# Fitting a nanobody to the strand and helix of a Pcc1-like subunit

The surface this nanobody covers has two neighboring parts: a β-strand whose backbone is open to hydrogen bonding, and a helix that displays hydrophobic side chains among charged ones. They belong to the Pcc1-like subunit of the KEOPS complex from an unclassified Vulcanisaeta. All structures and binding effects described here are computed, so treat them as plausible estimates, not measurements.

Target sequence: MRIRGKVTLVVPMESAEDCEVVMRSLMPDETGLPPGLSSSIRCDNGKLVYELSYDINSDEFLSVYNTLDDLLRNVRIVMNSLDKL

Starting nanobody: EVQLVESGGGLVQAGGSLRLSCAASGFTFGLASMDWYRQAPGKQRVVVASIILDTLTIYSNSVKGRFTISRDNAKNTVYLQMNSLKPEDTAVYYCAAAPTINDEGGVQYWGQGTQVTVSS

This is the structural model for those sequences.
Amino acid sequence: MRIRGKVTLVVPMESAEDCEVVMRSLMPDETGLPPGLSSSIRCDNGKLVYELSYDINSDEFLSVYNTLDDLLRNVRIVMNSLDKL
Amino acid sequence: EVQLVESGGGLVQAGGSLRLSCAASGFTFGLASMDWYRQAPGKQRVVVASIILDTLTIYSNSVKGRFTISRDNAKNTVYLQMNSLKPEDTAVYYCAAAPTINDEGGVQYWGQGTQVTVSS
């Protein structure tokens, strides 16, 4: 019933500068993650790379998806702010 | 194995429209980031649109308002609807995928590309 793994999101950016702004705006607060989840965020050649490690019960996998979804909603917010400035 | 096959490219007059398709196989499509890139002659390959999960769509400033990325998870296909085309949109368009759950941790896979030519 325990599952362990890692998921990786790659969000291409138009520039390395955009990636750095988004990365800095989203620097994770690890205390906000559900139990059994940990994350990292970096820029790699103008791509935002978010890695989410999980060690959870299999019936809790929805928490992995929800964490990814929350990250992407926050990416959207930051990117919208860049376009308005 | 991961396979991405683009289609729908061609010659179109400025102001016209095209719809590109990318058929995907070899990964869990609904959990992948899907992207369209383009490479104009003598230029670097650059991202024009991305759709990540069902949550986030992103467009380059040069295509925002004219192009729409979408996905059909039942058909394992991503689309790029290109409207109000300009000669500057002339490029080879590539589909790219970054499967979210696999052992290769965020590796991008590429299609072979489809030529789009916009004449004035």
């Amino acid at each position: 019933m325990r599952i362990r793994g890692k998921v990786t999101l790659v969000v291409p950016m138009e520039s390395a500068e955009d990636c750095e702004v988004v990365m800095r705006s989203l620097m994770p607060d690890e205390t906000g993650l559900p139990p059994g989840l940990s994350s990292s965020i970096r820029c790699d050649n103008g791509k935002l790379v978010y890695e989410l490690s999980y060690d959870i019960n299999s019936d809790e996998f929805l928490s992995v998806y929800n964490t990814l979804d929350d990250l992407l909603r926050n990416v959207r917010i930051v990117m919208n702010s860049l376009d308005k400035l | 194995e991961v396979q991405l096959v683009e289609s729908g490219g061609g010659l179109v007059q400025a102001g016209g429209s095209l719809r590109l398709s990318c058929a995907a196989s070899g990964f869990t499509f609904g959990l992948a980031s899907m992207d369209w890139y383009r490479q104009a002659p003598g230029k670097q390959r650059v991202v024009v649109a991305s759709i990540i999960l069902d949550t986030l769509t992103i467009y380059s400033n040069s295509v925002k308002g004219r192009f729409t990325i979408s996905r059909d998870n039942a058909k394992n296909t991503v689309y790029l609807q290109m409207n109000s085309l300009k000669p500057e949109d002339t490029a080879v368009y590539y589909c790219a995928a970054a499967p979210t759950i696999n052992d290769e941790g965020g590796v991008q896979y590429w299609g072979q590309g489809t030529q789009v030519t916009v004449s004035s």

Residues are numbered sequentially along each chain, without an antibody numbering scheme. In the starting model, the nanobody's CDR3 loop runs along the strand, CDR2 lies mainly against the helix, and CDR1 reaches both. Each mutant makes one swap in the baseline, meaning the best design so far.

## CDR3 along the strand

The first swap is T100L. The binder's T100 forms a backbone-to-backbone hydrogen bond with target T8 and rests against target L9. Computed binding goes up sharply, and T100L enters the baseline.

Leucine keeps the same partners, while binder I58 loses touch with target M79. With no new partner to explain the gain, the likely reason is that a larger, wholly nonpolar side chain suits the hydrophobic surroundings of L9 better than threonine does.

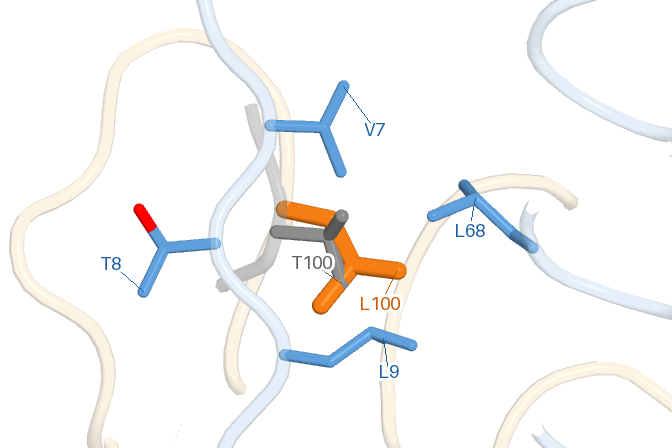
T100L beside target V7, T8, L9 and L68, with the old side chain in gray, the new one in orange and target residues in blue. In every panel, a dashed line is a polar contact in that particular model; a bond that most other predictions lack is treated as absent in the text.

Next door, I101L changes an isoleucine that only grazes target K6, V7, Y54 and F61. This mutant is a much poorer predicted binder, so the baseline keeps I101.

The leucine settles against target V7, and contacts change elsewhere. Some appear, including a hydrogen bond from binder Q108 to target K47, but binder L31, L53 and L56 part from target F61, L68 and V11, respectively. In this setting, the lost hydrophobic packing may outweigh the gains.

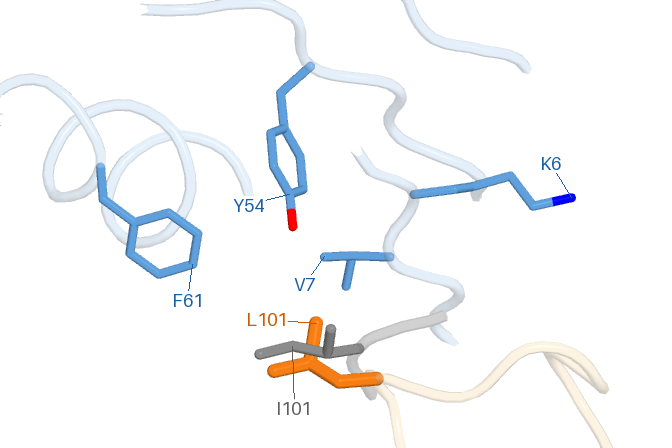
I101L with target K6, V7, Y54 and F61.

A98T puts a larger, hydroxyl-bearing side chain at a CDR3 position that has no consistent target contact in the baseline. The swap is computed to be favorable and is carried forward with T100L.

Threonine finds no lasting partner on the target either, although binder L53 now reaches target D69. An indirect effect on loop shape is possible, but the contacts leave the cause open.

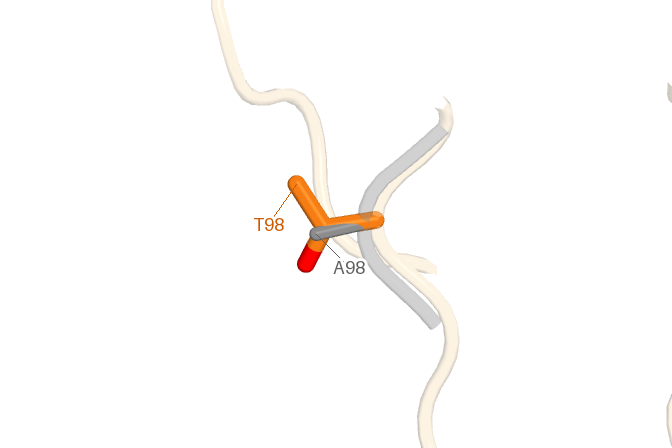
A98T, with no target residue near enough to be drawn.

## CDR2 against the helix

The binder's T55 hydrogen-bonds to target D69, lies against L72 and R73, and uses its backbone to bond with R76. T55V replaces its hydroxyl with a methyl group. The change is predicted to diminish binding greatly, and threonine stays.

Valine preserves the other contacts at this position but cannot make the bond to D69, and binder L53 also loses that aspartate. Because valine and threonine are so close in shape, the comparison suggests that the hydroxyl matters beside this negative charge.

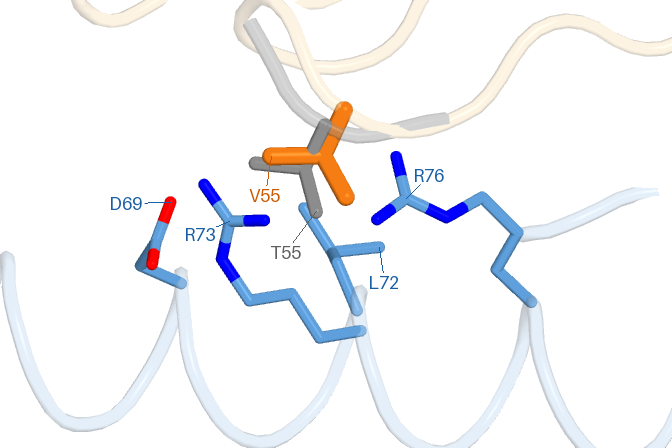
T55V among target D69, L72, R73 and R76.

L53V shortens a CDR2 leucine that spans target Y65, L68, D69 and L72. Computed binding goes down, and the swap is set aside. Valine still meets Y65 and L72 but no longer L68 or D69, probably because it lacks the reach to cover this stretch of helix.

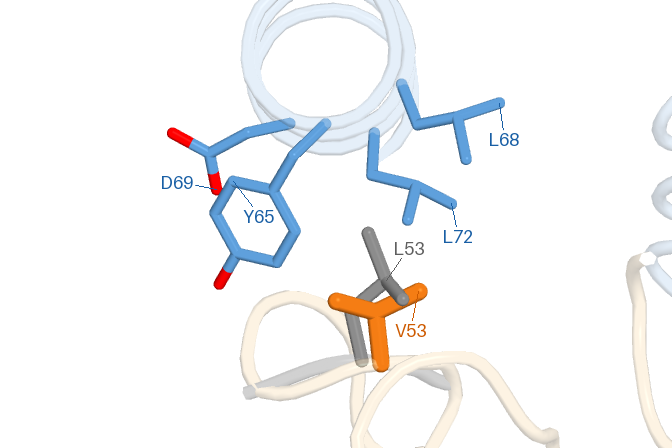
L53V facing target Y65, L68, D69 and L72.

T55F places an aromatic ring where the binder's threonine bonds to target D69 and R76 and touches L72 and R73. The result is a poorer predicted binder, which is not kept.

Phenylalanine leans on L72, R73 and R76 and retains the backbone bond, but the bond to D69 is gone. The nanobody also shifts, gaining contact with target P12 while binder I52 leaves target L72 and binder L53 leaves target Y65. The ring seems to fit only at the expense of its neighbors.

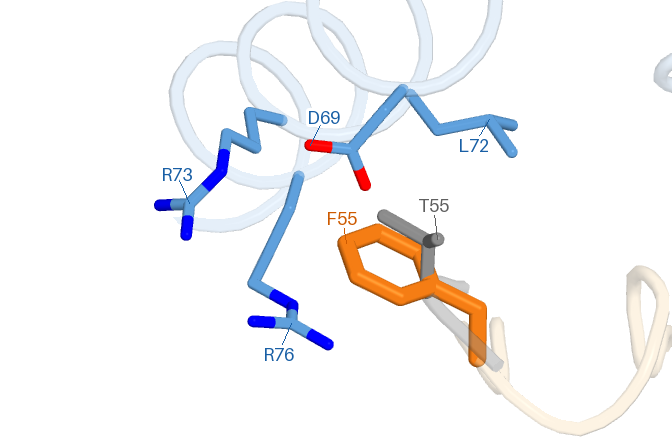
T55F with target D69, L72, R73 and R76.

L53F enlarges the binder leucine that covers target Y65, L68, D69 and L72. This is computed to be strongly unfavorable, and L53 remains.

The ring touches the same residues, but binder L31 loses target F61 and binder L56 loses target L85. Its bulk may disturb how the surrounding loops sit. Keeping a residue's partners does not guarantee keeping the fit.

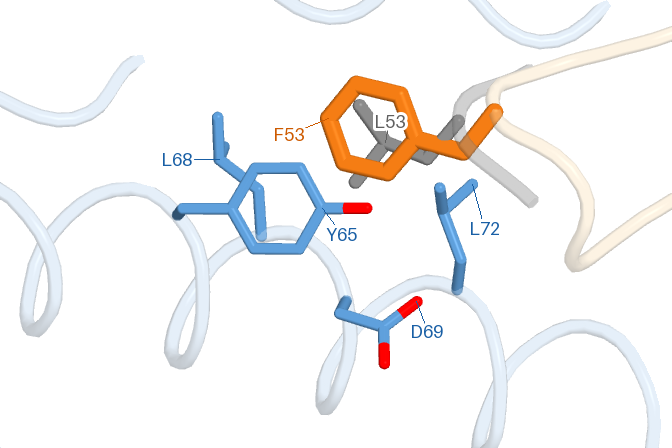
L53F against target Y65, L68, D69 and L72.

## CDR3 and CDR1 between strand and helix

L100I moves the branch point of the CDR3 leucine that lies on target L9 and pairs its backbone with T8. The swap is predicted to diminish binding, so the baseline is unchanged.

Isoleucine holds those contacts and adds target V7. Hydrogen bonds also appear from binder framework residues N61 and K64 to target E14 and K84, respectively, while binder L53 loses target D69. The added contacts bring no net benefit, perhaps because branching close to the backbone, a feature isoleucine shares with the original threonine, fits this site less well.

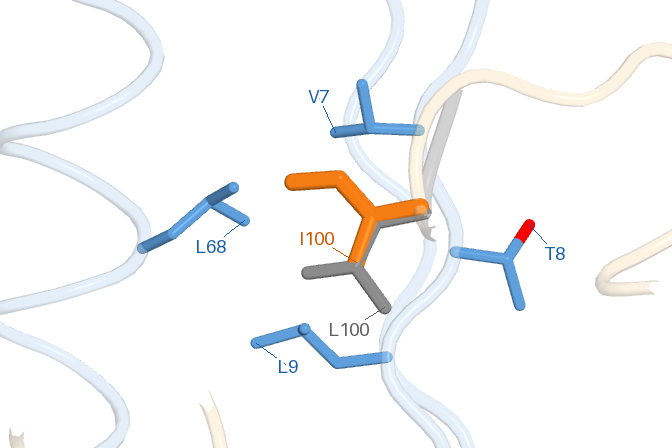
L100I beside target V7, T8, L9 and L68.

In CDR1, L31D puts a negative charge in place of a leucine that touches target F61. Computed binding falls, and the leucine is retained.

Aspartate makes no stable contact with the target. The nanobody moves, picking up target P12 as binder L53 comes away from target Y65, L68 and D69. A carboxylate is costly to remove from water, which probably makes it a poor partner for this aromatic patch.

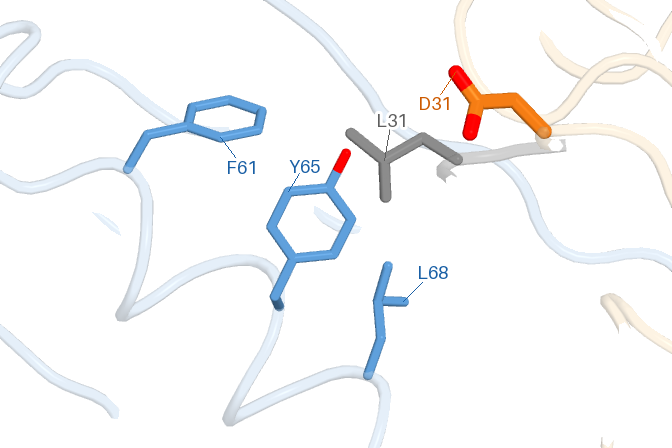
L31D near target F61, Y65 and L68.

I101L now returns, on a baseline that includes A98T. Here the binder's isoleucine just brushes target K6, V7 and Y54. The mutant is a better predicted binder and becomes the baseline.

Leucine again rests on target V7, but this time the packing elsewhere survives, and binder N102 gains a hydrogen bond to the backbone of target T8. Only A98T distinguishes this mutant from the earlier I101L, so T98 may help the loop accommodate leucine. A swap's predicted effect can reverse when a nearby residue changes.

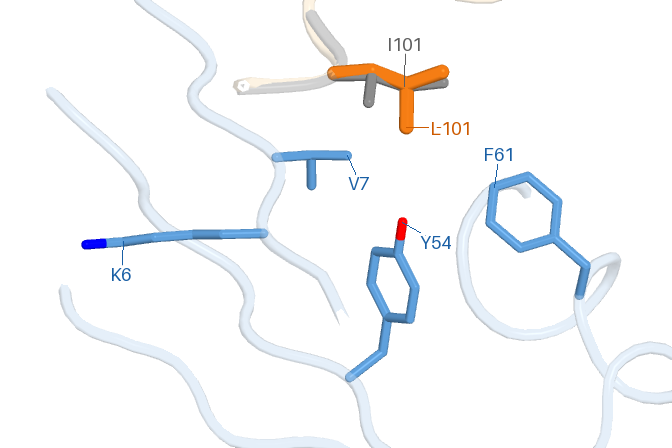
I101L shown with target K6, V7, Y54 and F61.

## The helix face and the target's C-terminus

L53I keeps the size but alters the shape of the binder leucine lying across target Y65, L68, D69 and L72. The swap is computed to be unfavorable and is dropped.

Isoleucine holds on to all but D69. Taken with the valine and phenylalanine mutants, this suggests that hydrophobicity alone is not enough here, and that leucine's particular shape complements the helix.

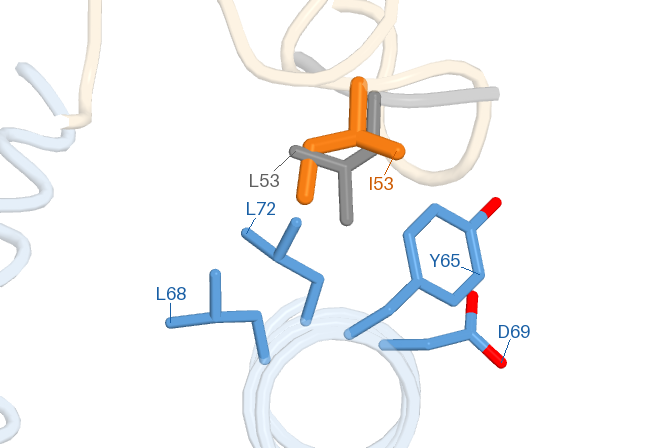
L53I facing target Y65, L68, D69 and L72.

T55H substitutes a polar ring for the binder threonine that bonds with target D69 and R76 and sits against L72 and R73. Computed binding drops steeply, so T55 stays.

Histidine does hydrogen-bond to D69 and touch L72, but the R73 contact and the backbone bond to R76 disappear. Nearby, binder L53, L56 and I58 lose contacts, although L56 gains target V75 and binder K64 reaches the target's C-terminal end. A bond to D69 appears insufficient when the side chain making it is too large for the site.

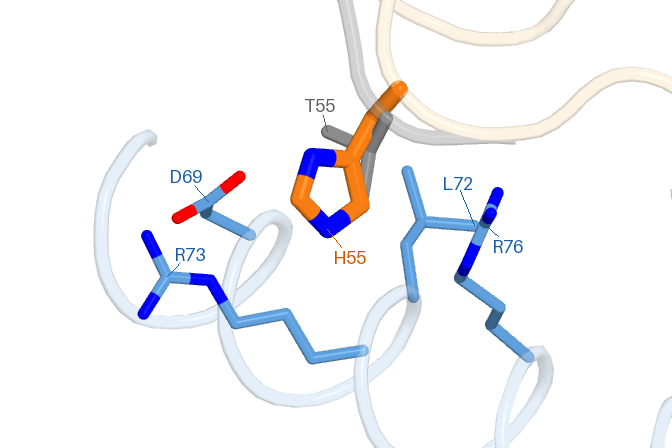
T55H among target D69, L72, R73 and R76.

T57A trims a CDR2 threonine that has only glancing contact with the target's last residue, L85. Computed binding is essentially unchanged, and the baseline keeps threonine. Alanine is just as marginal a neighbor to L85, which binder K64 now touches. The side chain at position 57 probably contributes little.

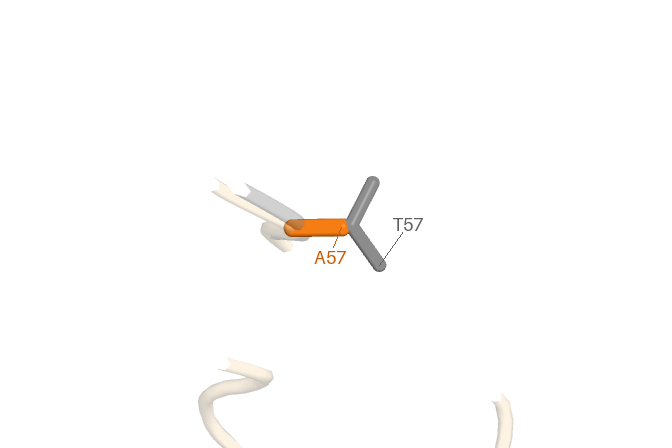
T57A, with no target residue close enough to appear.

## CDR3 at the start of the strand

The binder's N102 pairs its backbone with that of target K6, lies against the same lysine, and hydrogen-bonds to both the backbone and side chain of target T8. N102I makes this position nonpolar. Predicted binding stays about level, and the swap is not adopted.

Isoleucine keeps the backbone pairing and packing with K6 but gives up the bonds to T8. Those bonds may be worth little overall, since polar groups at a surface can bond to water instead.

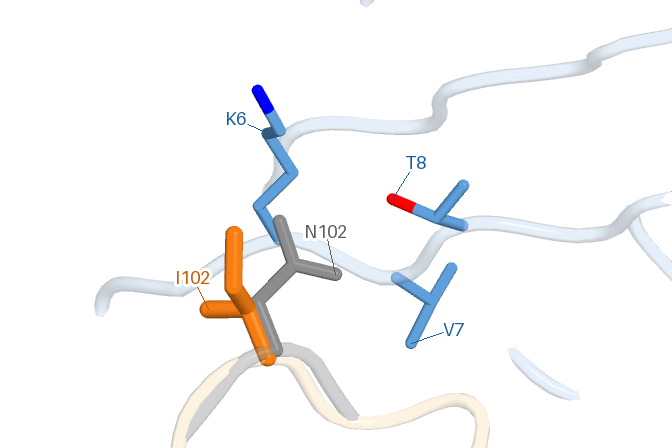
N102I alongside target K6, V7 and T8.

## CDR2 around target L72

L56W brings the largest side chain to a binder position where leucine nestles among target V11, L72, R76 and L85. It is predicted to diminish binding severely, and leucine is kept.

Tryptophan retains L72 and R76 but leaves V11 and L85, instead contacting R73 and hydrogen-bonding to D69. Binder T55 in turn loses its hold on target D69, L72 and R73. The ring apparently takes over its neighbor's partners while abandoning part of leucine's hydrophobic site.

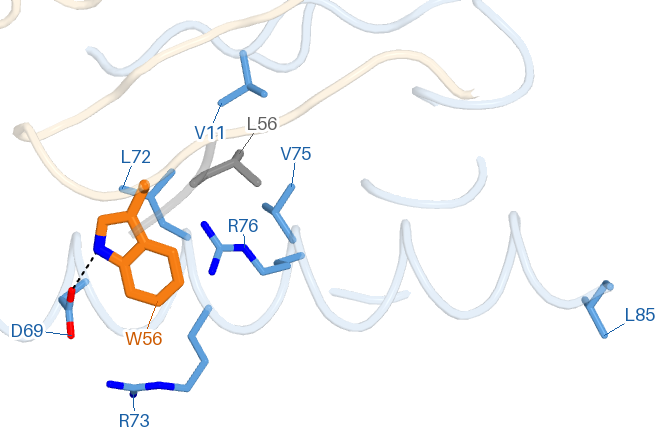
L56W with target V11, D69, L72, R73, V75, R76 and L85.

T55W puts the same ring at the adjacent binder position, where threonine engages target D69, L72, R73 and R76. This mutant is a far poorer predicted binder and is not carried forward.

Tryptophan bonds to D69 and lies against L72 and R73, but as with histidine, the backbone bond to R76 is lost. Binder L31, L53 and L56 also separate from target F61, D69 and V11, respectively. Of the residues tried here, only threonine bonds to both D69 and R76, probably because it is both small and polar.

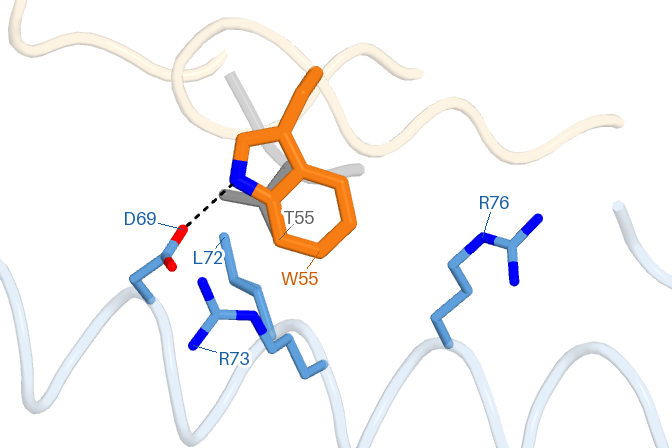
T55W beside target D69, L72, R73 and R76.

## The whole interface

The best design of the series combines A98T, T100L and I101L, all in CDR3. It is a far better predicted binder than the starting nanobody, and its interface is modelled with confidence.

Final nanobody: EVQLVESGGGLVQAGGSLRLSCAASGFTFGLASMDWYRQAPGKQRVVVASIILDTLTIYSNSVKGRFTISRDNAKNTVYLQMNSLKPEDTAVYYCAATPLLNDEGGVQYWGQGTQVTVSS

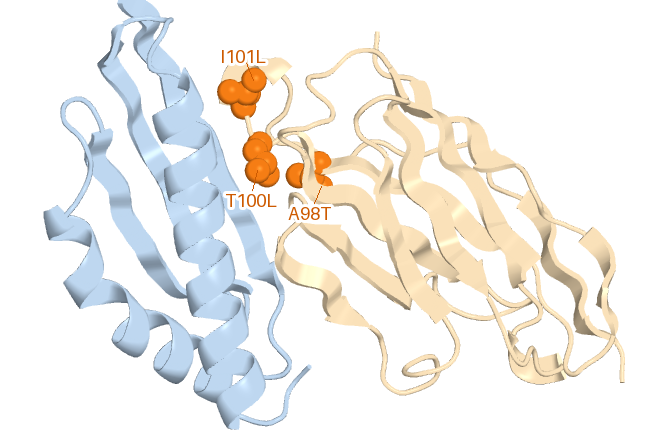
The final complex, with the target in pale blue, the binder in pale orange and the side chains that differ from the start as orange spheres.

Along the strand, the predictions favor a CDR3 that pairs its backbone with target K6 and T8 and lays leucines against the hydrophobic residues there: binder L100 on target L9, and binder L101 on target V7. The latter is favored with threonine at binder position 98 and strongly disfavored with alanine. Binder position 102 accepts asparagine or isoleucine, and position 57 in CDR2 accepts threonine or alanine.

On the helix side, the predictions favor leucine at binder position 31 against target F61, at 53 across target Y65, L68, D69 and L72, and at 56 bridging target V11, L72 and L85. Binder position 55 does best with a compact threonine that bonds to target D69 while its backbone stays in reach of R76. The changes to avoid are aromatic rings at binder positions 53, 55 and 56, loss of the hydroxyl at 55, β-branched side chains at 53 and 100, and a negative charge at 31.